# Side-chain swaps in a minibinder against a Vitreoscilla putative transcriptional repressor

The target is a putative transcriptional repressor from Vitreoscilla.

Target sequence: MTTAINRAIEIAGSQAKLAKAIGKTKQTVHSYVKGYIQIAPSTALDIENVTGVSAADLVFEPLRKNRK

Starting binder sequence: SNELLEIEIKETFSIEELEELFGRYIAVISPEALERYAKKKPELAKKWREAQRKILRTLAEPPSPDVKKLVKDLNELRKIFKKLISS

In silico complex, binder last:
């Protein structure tokens, strides 16, 4: 199963294309992919507007805790 | 343990604290589990997604999130969560 950020990149065409569409650098998008930084809520909404990928998945999927 | 009850809203939170709190406690339902709930309870799963998006919009509001609005949004999400996980 692919992550939400990788689905967004696939739809946009590349990390560089997604970055340009949301006003970020390619390096920032790479950091999202690696999990080095969290996607801010406003950025997640921008990604959803461009790609249709759920902003909630972009923000919360990496933070998910398995309770049981 | 009552992890949902551990989300007691103090009067002030930084934006980073609110994002971490919501991310750690709100994202307990995986996308796969939500799809399973959506097959059995489609309107409730839709409300879950809408409630999550509402929280994101509140967190993104300039100049800073309204803490009272966030508390309301979180309590609504918690109610939906309890309904989703009940049989």
């Amino acid at each position: 199963m692919t992550t939400a950020i990788n689905r967004a990149i696939e739809i946009a065409g590349s990390q560089a294309k997604l970055a340009k569409a949301i006003g970020k650098t390619k390096q920032t998008v790479h950091s999202y992919v690696k999990g080095y930084i969290q996607i801010a809520p406003s950025t997640a909404l921008d990604i959803e507007n461009v790609t249709g990928v759920s902003a909630a998945d972009l923000v919360f999927e990496p933070l998910r805790k398995n309770r049981k | 343990s009552n992890e949902l009850l551990e989300i007691e809203i103090k009067e002030t939170f930084s934006i980073e604290e609110l994002e971490e709190l919501f991310g750690r406690y709100i994202a307990v339902i995986s996308p796969e589990a939500l799809e399973r709930y959506a097959k059995k309870k489609p309107e409730l799963a839709k409300k879950w997604r809408e409630a999550q998006r509402k929280i994101l919009r509140t967190l993104a509001e300039p100049p800073s999130p309204d803490v009272k609005k966030l508390v309301k949004d979180l309590n609504e999400l918690r109610k939906i969560f309890k309904k989703l996980i009940s049989s």

All structures and changes in binding described here are computed predictions, not measurements.

## Round 1: E35A

Binder E35 lies in helix 2, and its contacts are unknown because the starting design cannot be placed reliably on the target. After E35A, the binder is predicted to bind much tighter, and this variant becomes the current lead. A35 makes no lasting target contact, so the interface does not explain the gain. Removing a charge or favoring the helix may help indirectly.

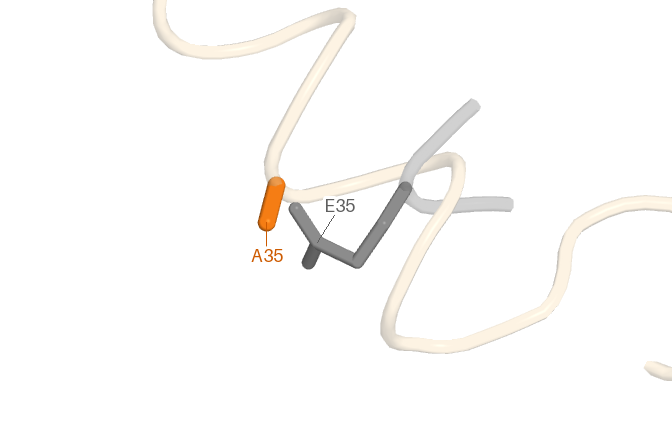
E35A, with the old side chain in gray and the new in orange; target residues, blue in close-ups, are too distant to appear here. Dashes in these pictures mark polar contacts in a single prediction; the text counts only contacts that most of the models share.

## Round 2: A27E/Q52E

Binder A27 in helix 1 grazes target R64, while binder Q52 in helix 3 rests against target A56. A27E/Q52E appears highly detrimental to predicted binding, and the lead is kept. No reliable complex emerges. A carboxylate may be poorly suited beside nonpolar target A56, but the two swaps cannot be judged separately.

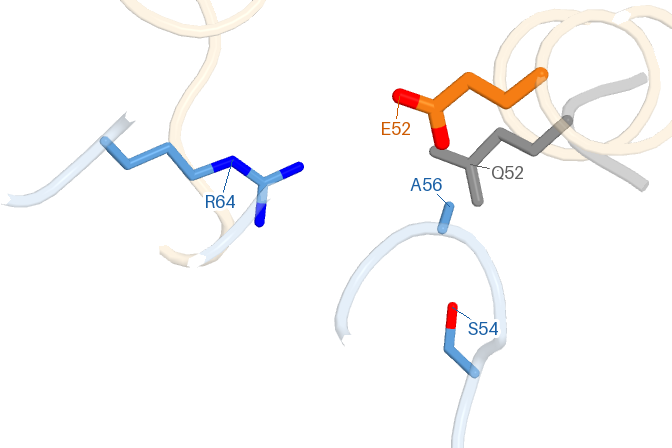
Binder Q52E with target S54, A56 and R64.

## Round 3: G23V

Binder G23 in helix 1 makes only glancing contact with target F60. The G23V mutation is predicted to severely compromise affinity for the target and is dropped. The binder has no dependable placement. Glycine may let the helix approach the aromatic ring more closely than a branched side chain allows.

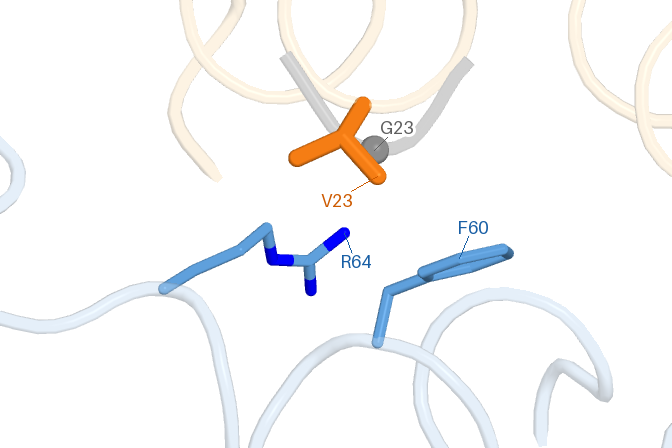
Binder G23V with target F60 and R64.

## Round 4: E20P

Binder E20, also in helix 1, has no persistent partner on the target. Due to E20P, the modelled interaction is badly undermined, and the lead stands. The docking becomes uncertain, probably because proline lacks a backbone hydrogen-bond donor and distorts a helix that carries interface residues.

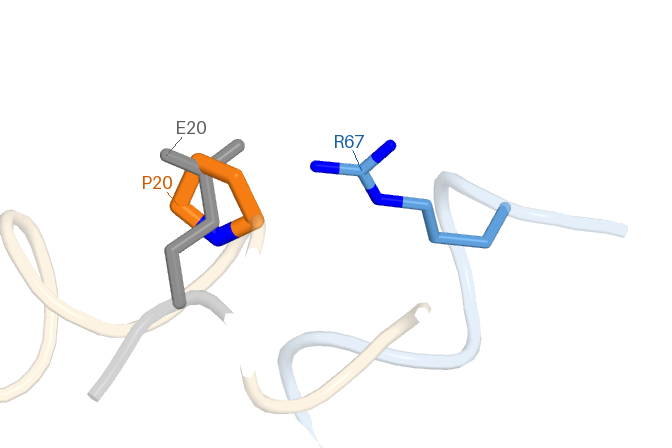
Binder E20P, overlaid on the lead's pose, with target R67.

## Round 5: G23I

Isoleucine replaces binder G23, the glycine that brushes target F60. Given G23I, the model would expect greatly diminished binding, so glycine stays.

I23 lies against target F60, L63 and R67. However, binder R49 loses its hydrogen bond to target S54 and its salt bridge to target D57, and binder L56 leaves target P41. The added bulk seems to make local contacts at the cost of shifting helix 3.

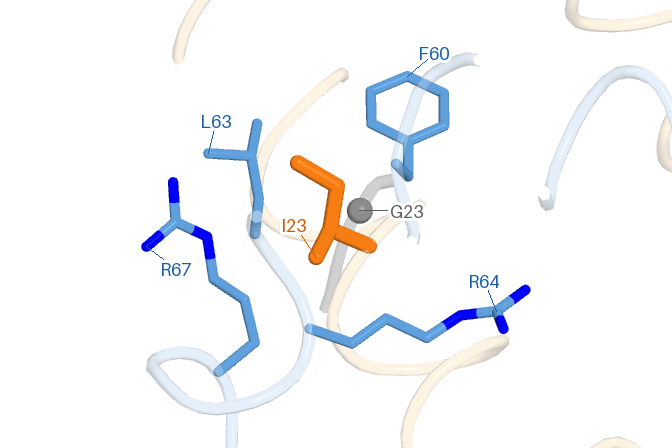
Binder G23I with target F60, L63, R64 and R67.

## Round 6: F22Y/L56F

Binder F22 in helix 1 contacts target F60, and binder L56 in helix 3 sits among target P41, L45, A55 and A56. After F22Y/L56F, the binder is expected to bind far more loosely, and neither swap is kept. The model finds no convincing arrangement. Both swaps enlarge side chains at nonpolar contacts, so either could cause crowding.

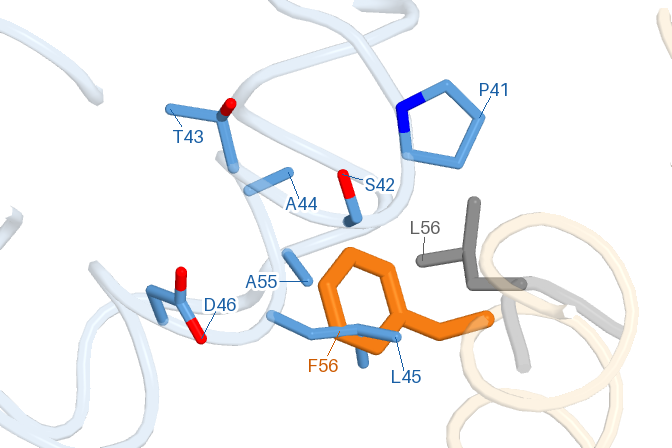
Binder L56F, overlaid on the lead's pose, with target residues including P41, A44, L45 and A55.

## Round 7: Q52R

Binder Q52, which leans on target A56, becomes arginine. Q52R appears strongly detrimental to modelled binding, and the lead is unchanged. The complex is no longer well defined. Together with round 2, this suggests that the site prefers a neutral side chain to either charge, although Q52E is not tested alone.

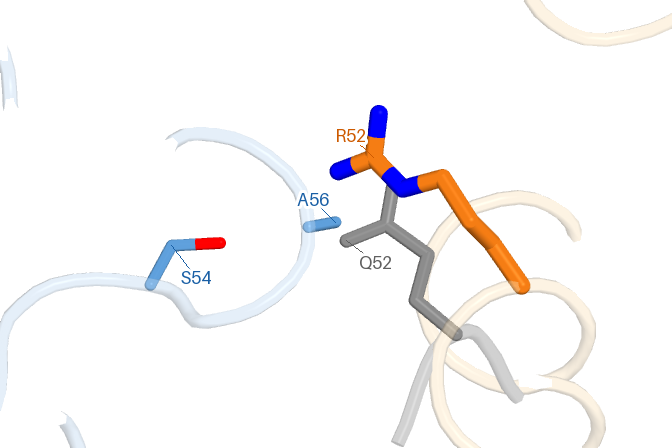
Binder Q52R with target S54 and A56.

## Round 8: L56F

This swap changes only binder L56, the leucine nestled among target P41, L45, A55 and A56. The L56F mutation sharply compromises predicted affinity and is discarded. No trustworthy pose remains, so this swap is enough to account for round 6, leaving the effect of F22Y unknown. The nonpolar hollow probably cannot accommodate a wide, rigid ring.

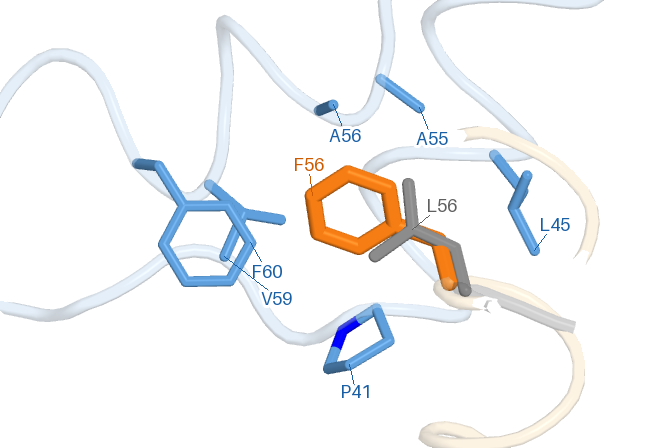
Binder L56F, overlaid on the lead's pose, with target P41, L45, A55, A56, V59 and F60.

## Round 9: E20Q

Binder E20, which has no stable target contact, becomes its neutral amide counterpart. With E20Q, the computed interaction is essentially undisturbed, and the lead retains E20. Q20 also stays clear of the target, while binder R53 gains a contact with target L45. The charge seems dispensable, which supports a backbone explanation for the proline result.

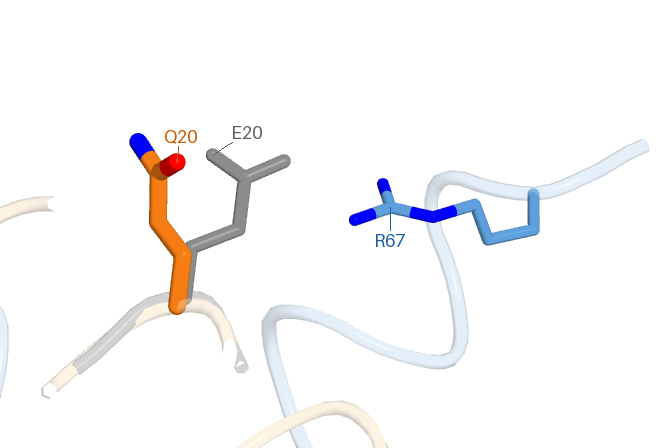
Binder E20Q with target R67.

## Round 10: E19T/L56M

Binder E19 in helix 1 skims target F60, and binder L56 occupies the hollow formed by target P41, L45, A55 and A56. Given E19T/L56M, the model would expect improved binding, and both swaps enter the current lead.

T19 settles against target F60, while M56 keeps the leucine's partners and also reaches target V59. Binder I26 gains contact with target A56, although binder R49 loses its bonds to target S54 and D57. Flexible methionine may fit where phenylalanine cannot, and threonine may suit an aromatic neighbor better than glutamate does. Neither swap can be credited alone.

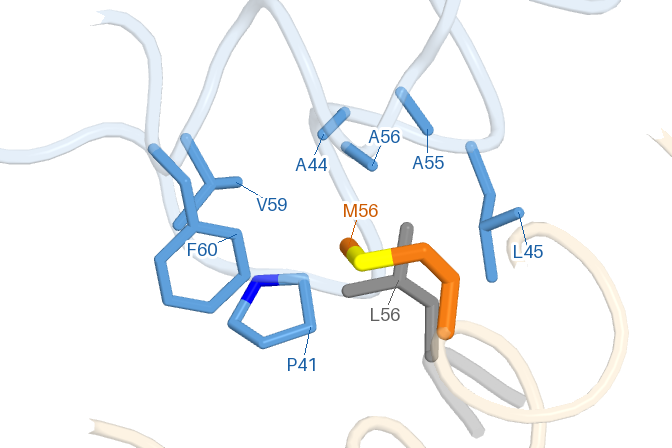
Binder L56M with target residues including P41, L45, A55, A56 and V59.

## Round 11: I26V

Binder I26 in helix 1 touches target A56 and F60. After I26V, the binder is predicted to bind tighter, and the variant becomes the current lead.

V26 keeps both contacts and adds a backbone hydrogen bond to target R64. Binder R49 also regains its hydrogen bond to target S54 and salt bridge to target D57. Trimming one carbon may let the binder seat more closely, so that polar and nonpolar contacts can form together.

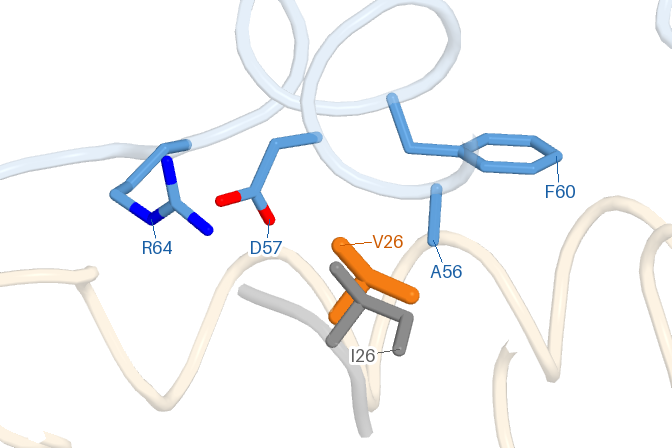
Binder I26V with target A56, D57, F60 and R64.

## Round 12: G23E

In the current lead, binder G23 lightly touches target F60 and L63. G23E appears detrimental to predicted binding and is not retained.

E23 meets target F60 and forms a salt bridge with target R64. Binder F22 loses target A56 and binder V26 loses target F60, while binder R49 trades its hydrogen bond to target S54 for links to target E48 and the G52 backbone. A side chain here again seems to displace neighboring contacts, perhaps partly offset by the new charge pair.

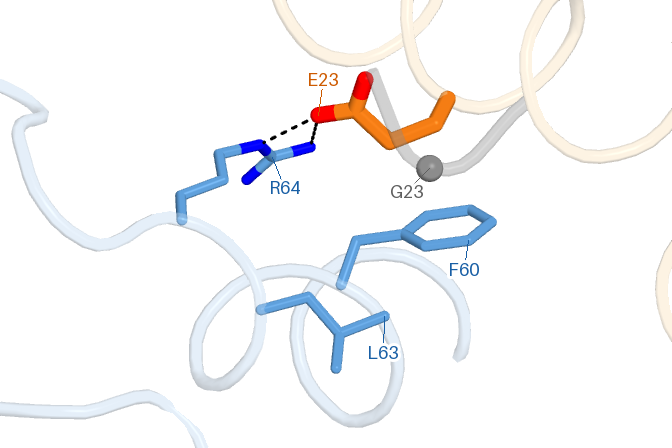
Binder G23E with target F60, L63 and R64.

## Round 13: A27L/S30T

Binder A27 rests on target R64 and shares a backbone hydrogen bond with it, while binder loop residue S30 only just reaches that arginine. The A27L/S30T mutation is predicted to leave affinity about the same, and the lead stays.

L27 lies against target F60 and R64, and T30 has no lasting contact. Binder R49 exchanges its bonds to target S54 and D57 for a salt bridge with target E48. The gains and losses may cancel.

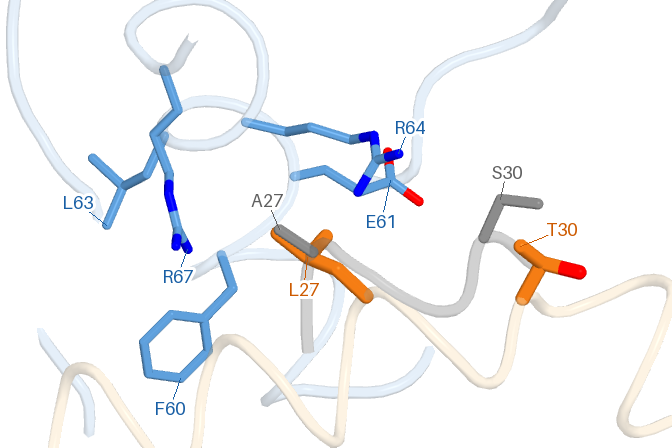
Binder A27L/S30T with target F60, E61, L63, R64 and R67.

## Round 14: I15A

Binder I15 in helix 1 makes no consistent contact with the target. With I15A, the modelled interaction is largely undisturbed, and the swap is not carried forward. A15 likewise stays off the target, so side-chain size here seems to matter little.

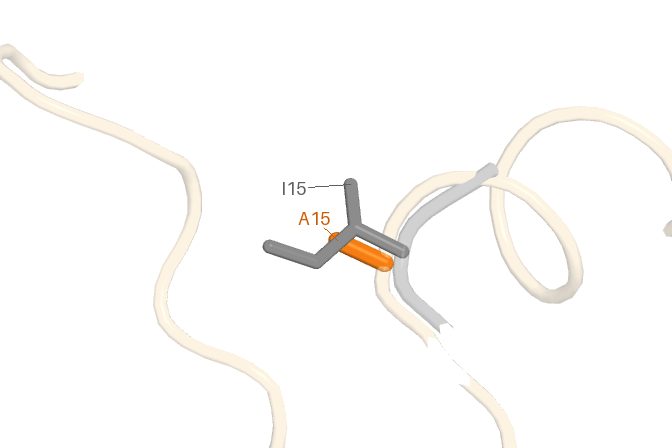
Binder I15A, with no target residue near enough to draw.

## Round 15: A60F

Binder A60 in helix 3 sits against target P41 and S42. Given A60F, the model would expect binding that is much diminished, so alanine remains.

The new ring touches target P41 and F60, and binder E61 reaches target L45. However, binder M56 and R57 both lose target L45, and binder L59 loses target P41. The ring probably wedges helix 3 out of a close fit.

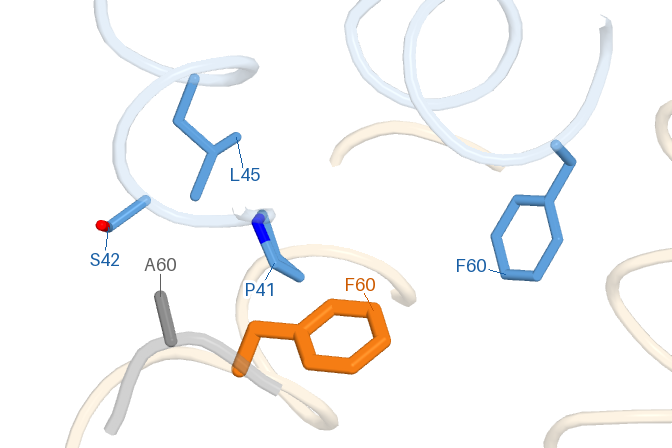
Binder A60F with target P41, S42, L45 and F60.

## Round 16: R49L

Binder R49 in helix 3 lies against target S54, hydrogen-bonds to it and forms a salt bridge with target D57. After R49L, the binder is expected to bind more loosely, and the lead keeps arginine. L49 has no steady partner, presumably because a shorter, nonpolar side chain cannot engage the hydroxyl and carboxylate of this patch.

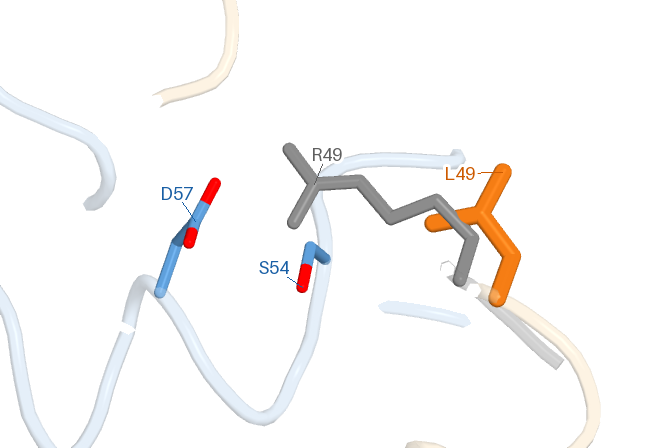
Binder R49L with target S54 and D57.

## Round 17: I29E/L59H

Binder loop residue I29 makes a backbone hydrogen bond to target R64, and binder L59 in helix 3 covers target P41. I29E/L59H appears very detrimental to computed binding, and both swaps are dropped. The binder cannot be docked with confidence. Each swap makes a hydrophobic position more polar, which could disturb the loop or the proline contact, but their effects are not separated.

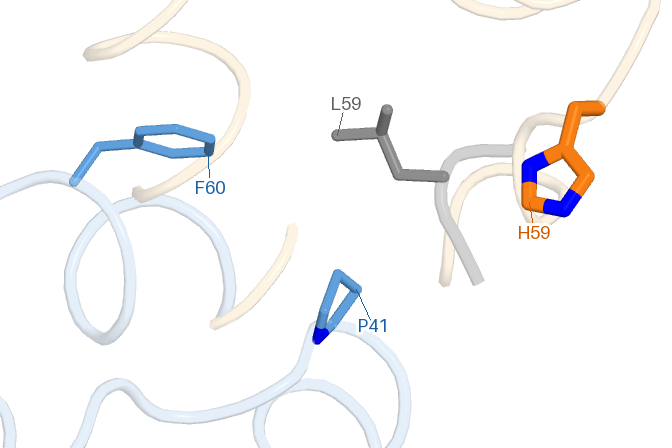
Binder L59H, overlaid on the lead's pose, with target P41 and F60.

## Round 18: R57W

Binder R57 in helix 3 lies alongside target L45. The R57W mutation is expected to spare affinity for the target without improving it, and the lead is retained. W57 touches the same leucine, suggesting that either arginine's aliphatic stem or an indole ring can supply this contact.

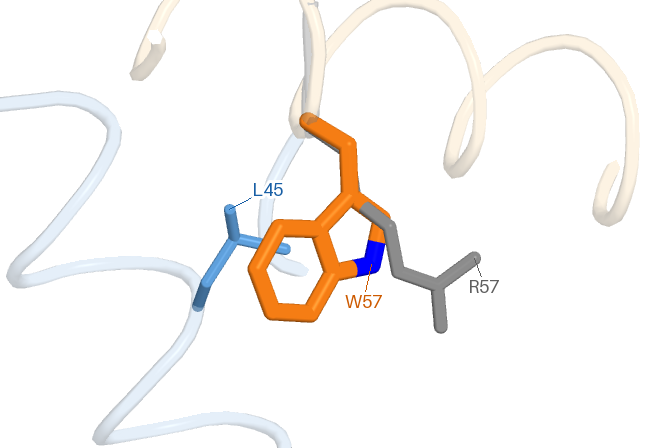
Binder R57W with target L45.

## Round 19: L59R

Arginine replaces binder L59, the leucine over target P41. Due to L59R, the predicted interaction is severely undermined, and leucine stays. No credible complex is found. Consistent with round 17, the proline ring seems to need a nonpolar partner.

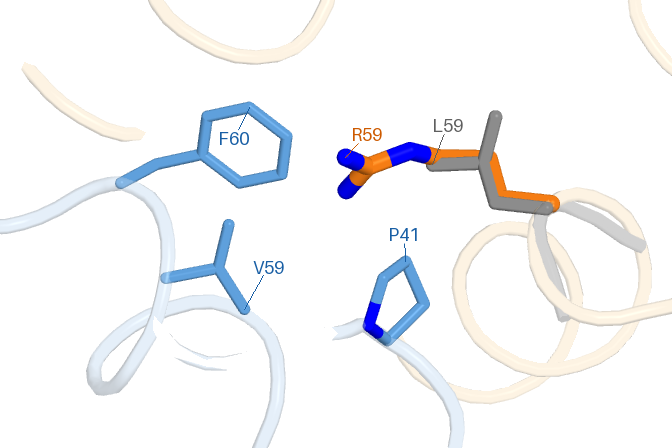
Binder L59R, overlaid on the lead's pose, with target P41, V59 and F60.

## Final design

The best design is the lead from round 11, carrying E19T/I26V/E35A/L56M. It is predicted to bind far better than the starting design, with a confidently modelled interface.

Final binder sequence: SNELLEIEIKETFSIEELTELFGRYVAVISPEALARYAKKKPELAKKWREAQRKIMRTLAEPPSPDVKKLVKDLNELRKIFKKLISS

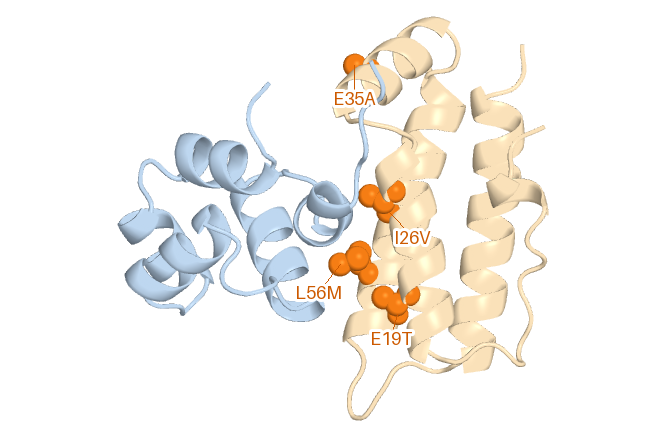
The final complex, with the target in pale blue, the binder in pale orange and side chains that differ from the start as orange spheres.

## What this target wants from a binder

The predictions favor closely fitted, mostly nonpolar side chains over target P41, L45, A55, A56, V59 and F60. On binder helix 3, this means a flexible, nonaromatic residue such as methionine at 56, leucine at 59, a small alanine at 60 and neutral glutamine at 52. On helix 1, binder T19, F22 and V26 gather around target F60, with glycine at 23 apparently leaving room for the ring. T19 and M56 are supported only as a pair.

Polar contacts border this patch. Arginine is favored at binder position 49, facing target S54 and D57, and binder R53 pairs with target E48. Binder residues 26, 27 and 29 hold target R64 through backbone hydrogen bonds. Away from the interface, alanine is strongly favored over glutamate at binder position 35, while I15A, E20Q, A27L/S30T and R57W elsewhere on the binder make little predicted difference.

The predictions argue against added bulk at binder position 23, phenylalanine at 56 or 60, charge at 52 or 59, leucine at 49 and proline within helix 1. A larger side chain that gains local contacts can cost more elsewhere in the modelled interface.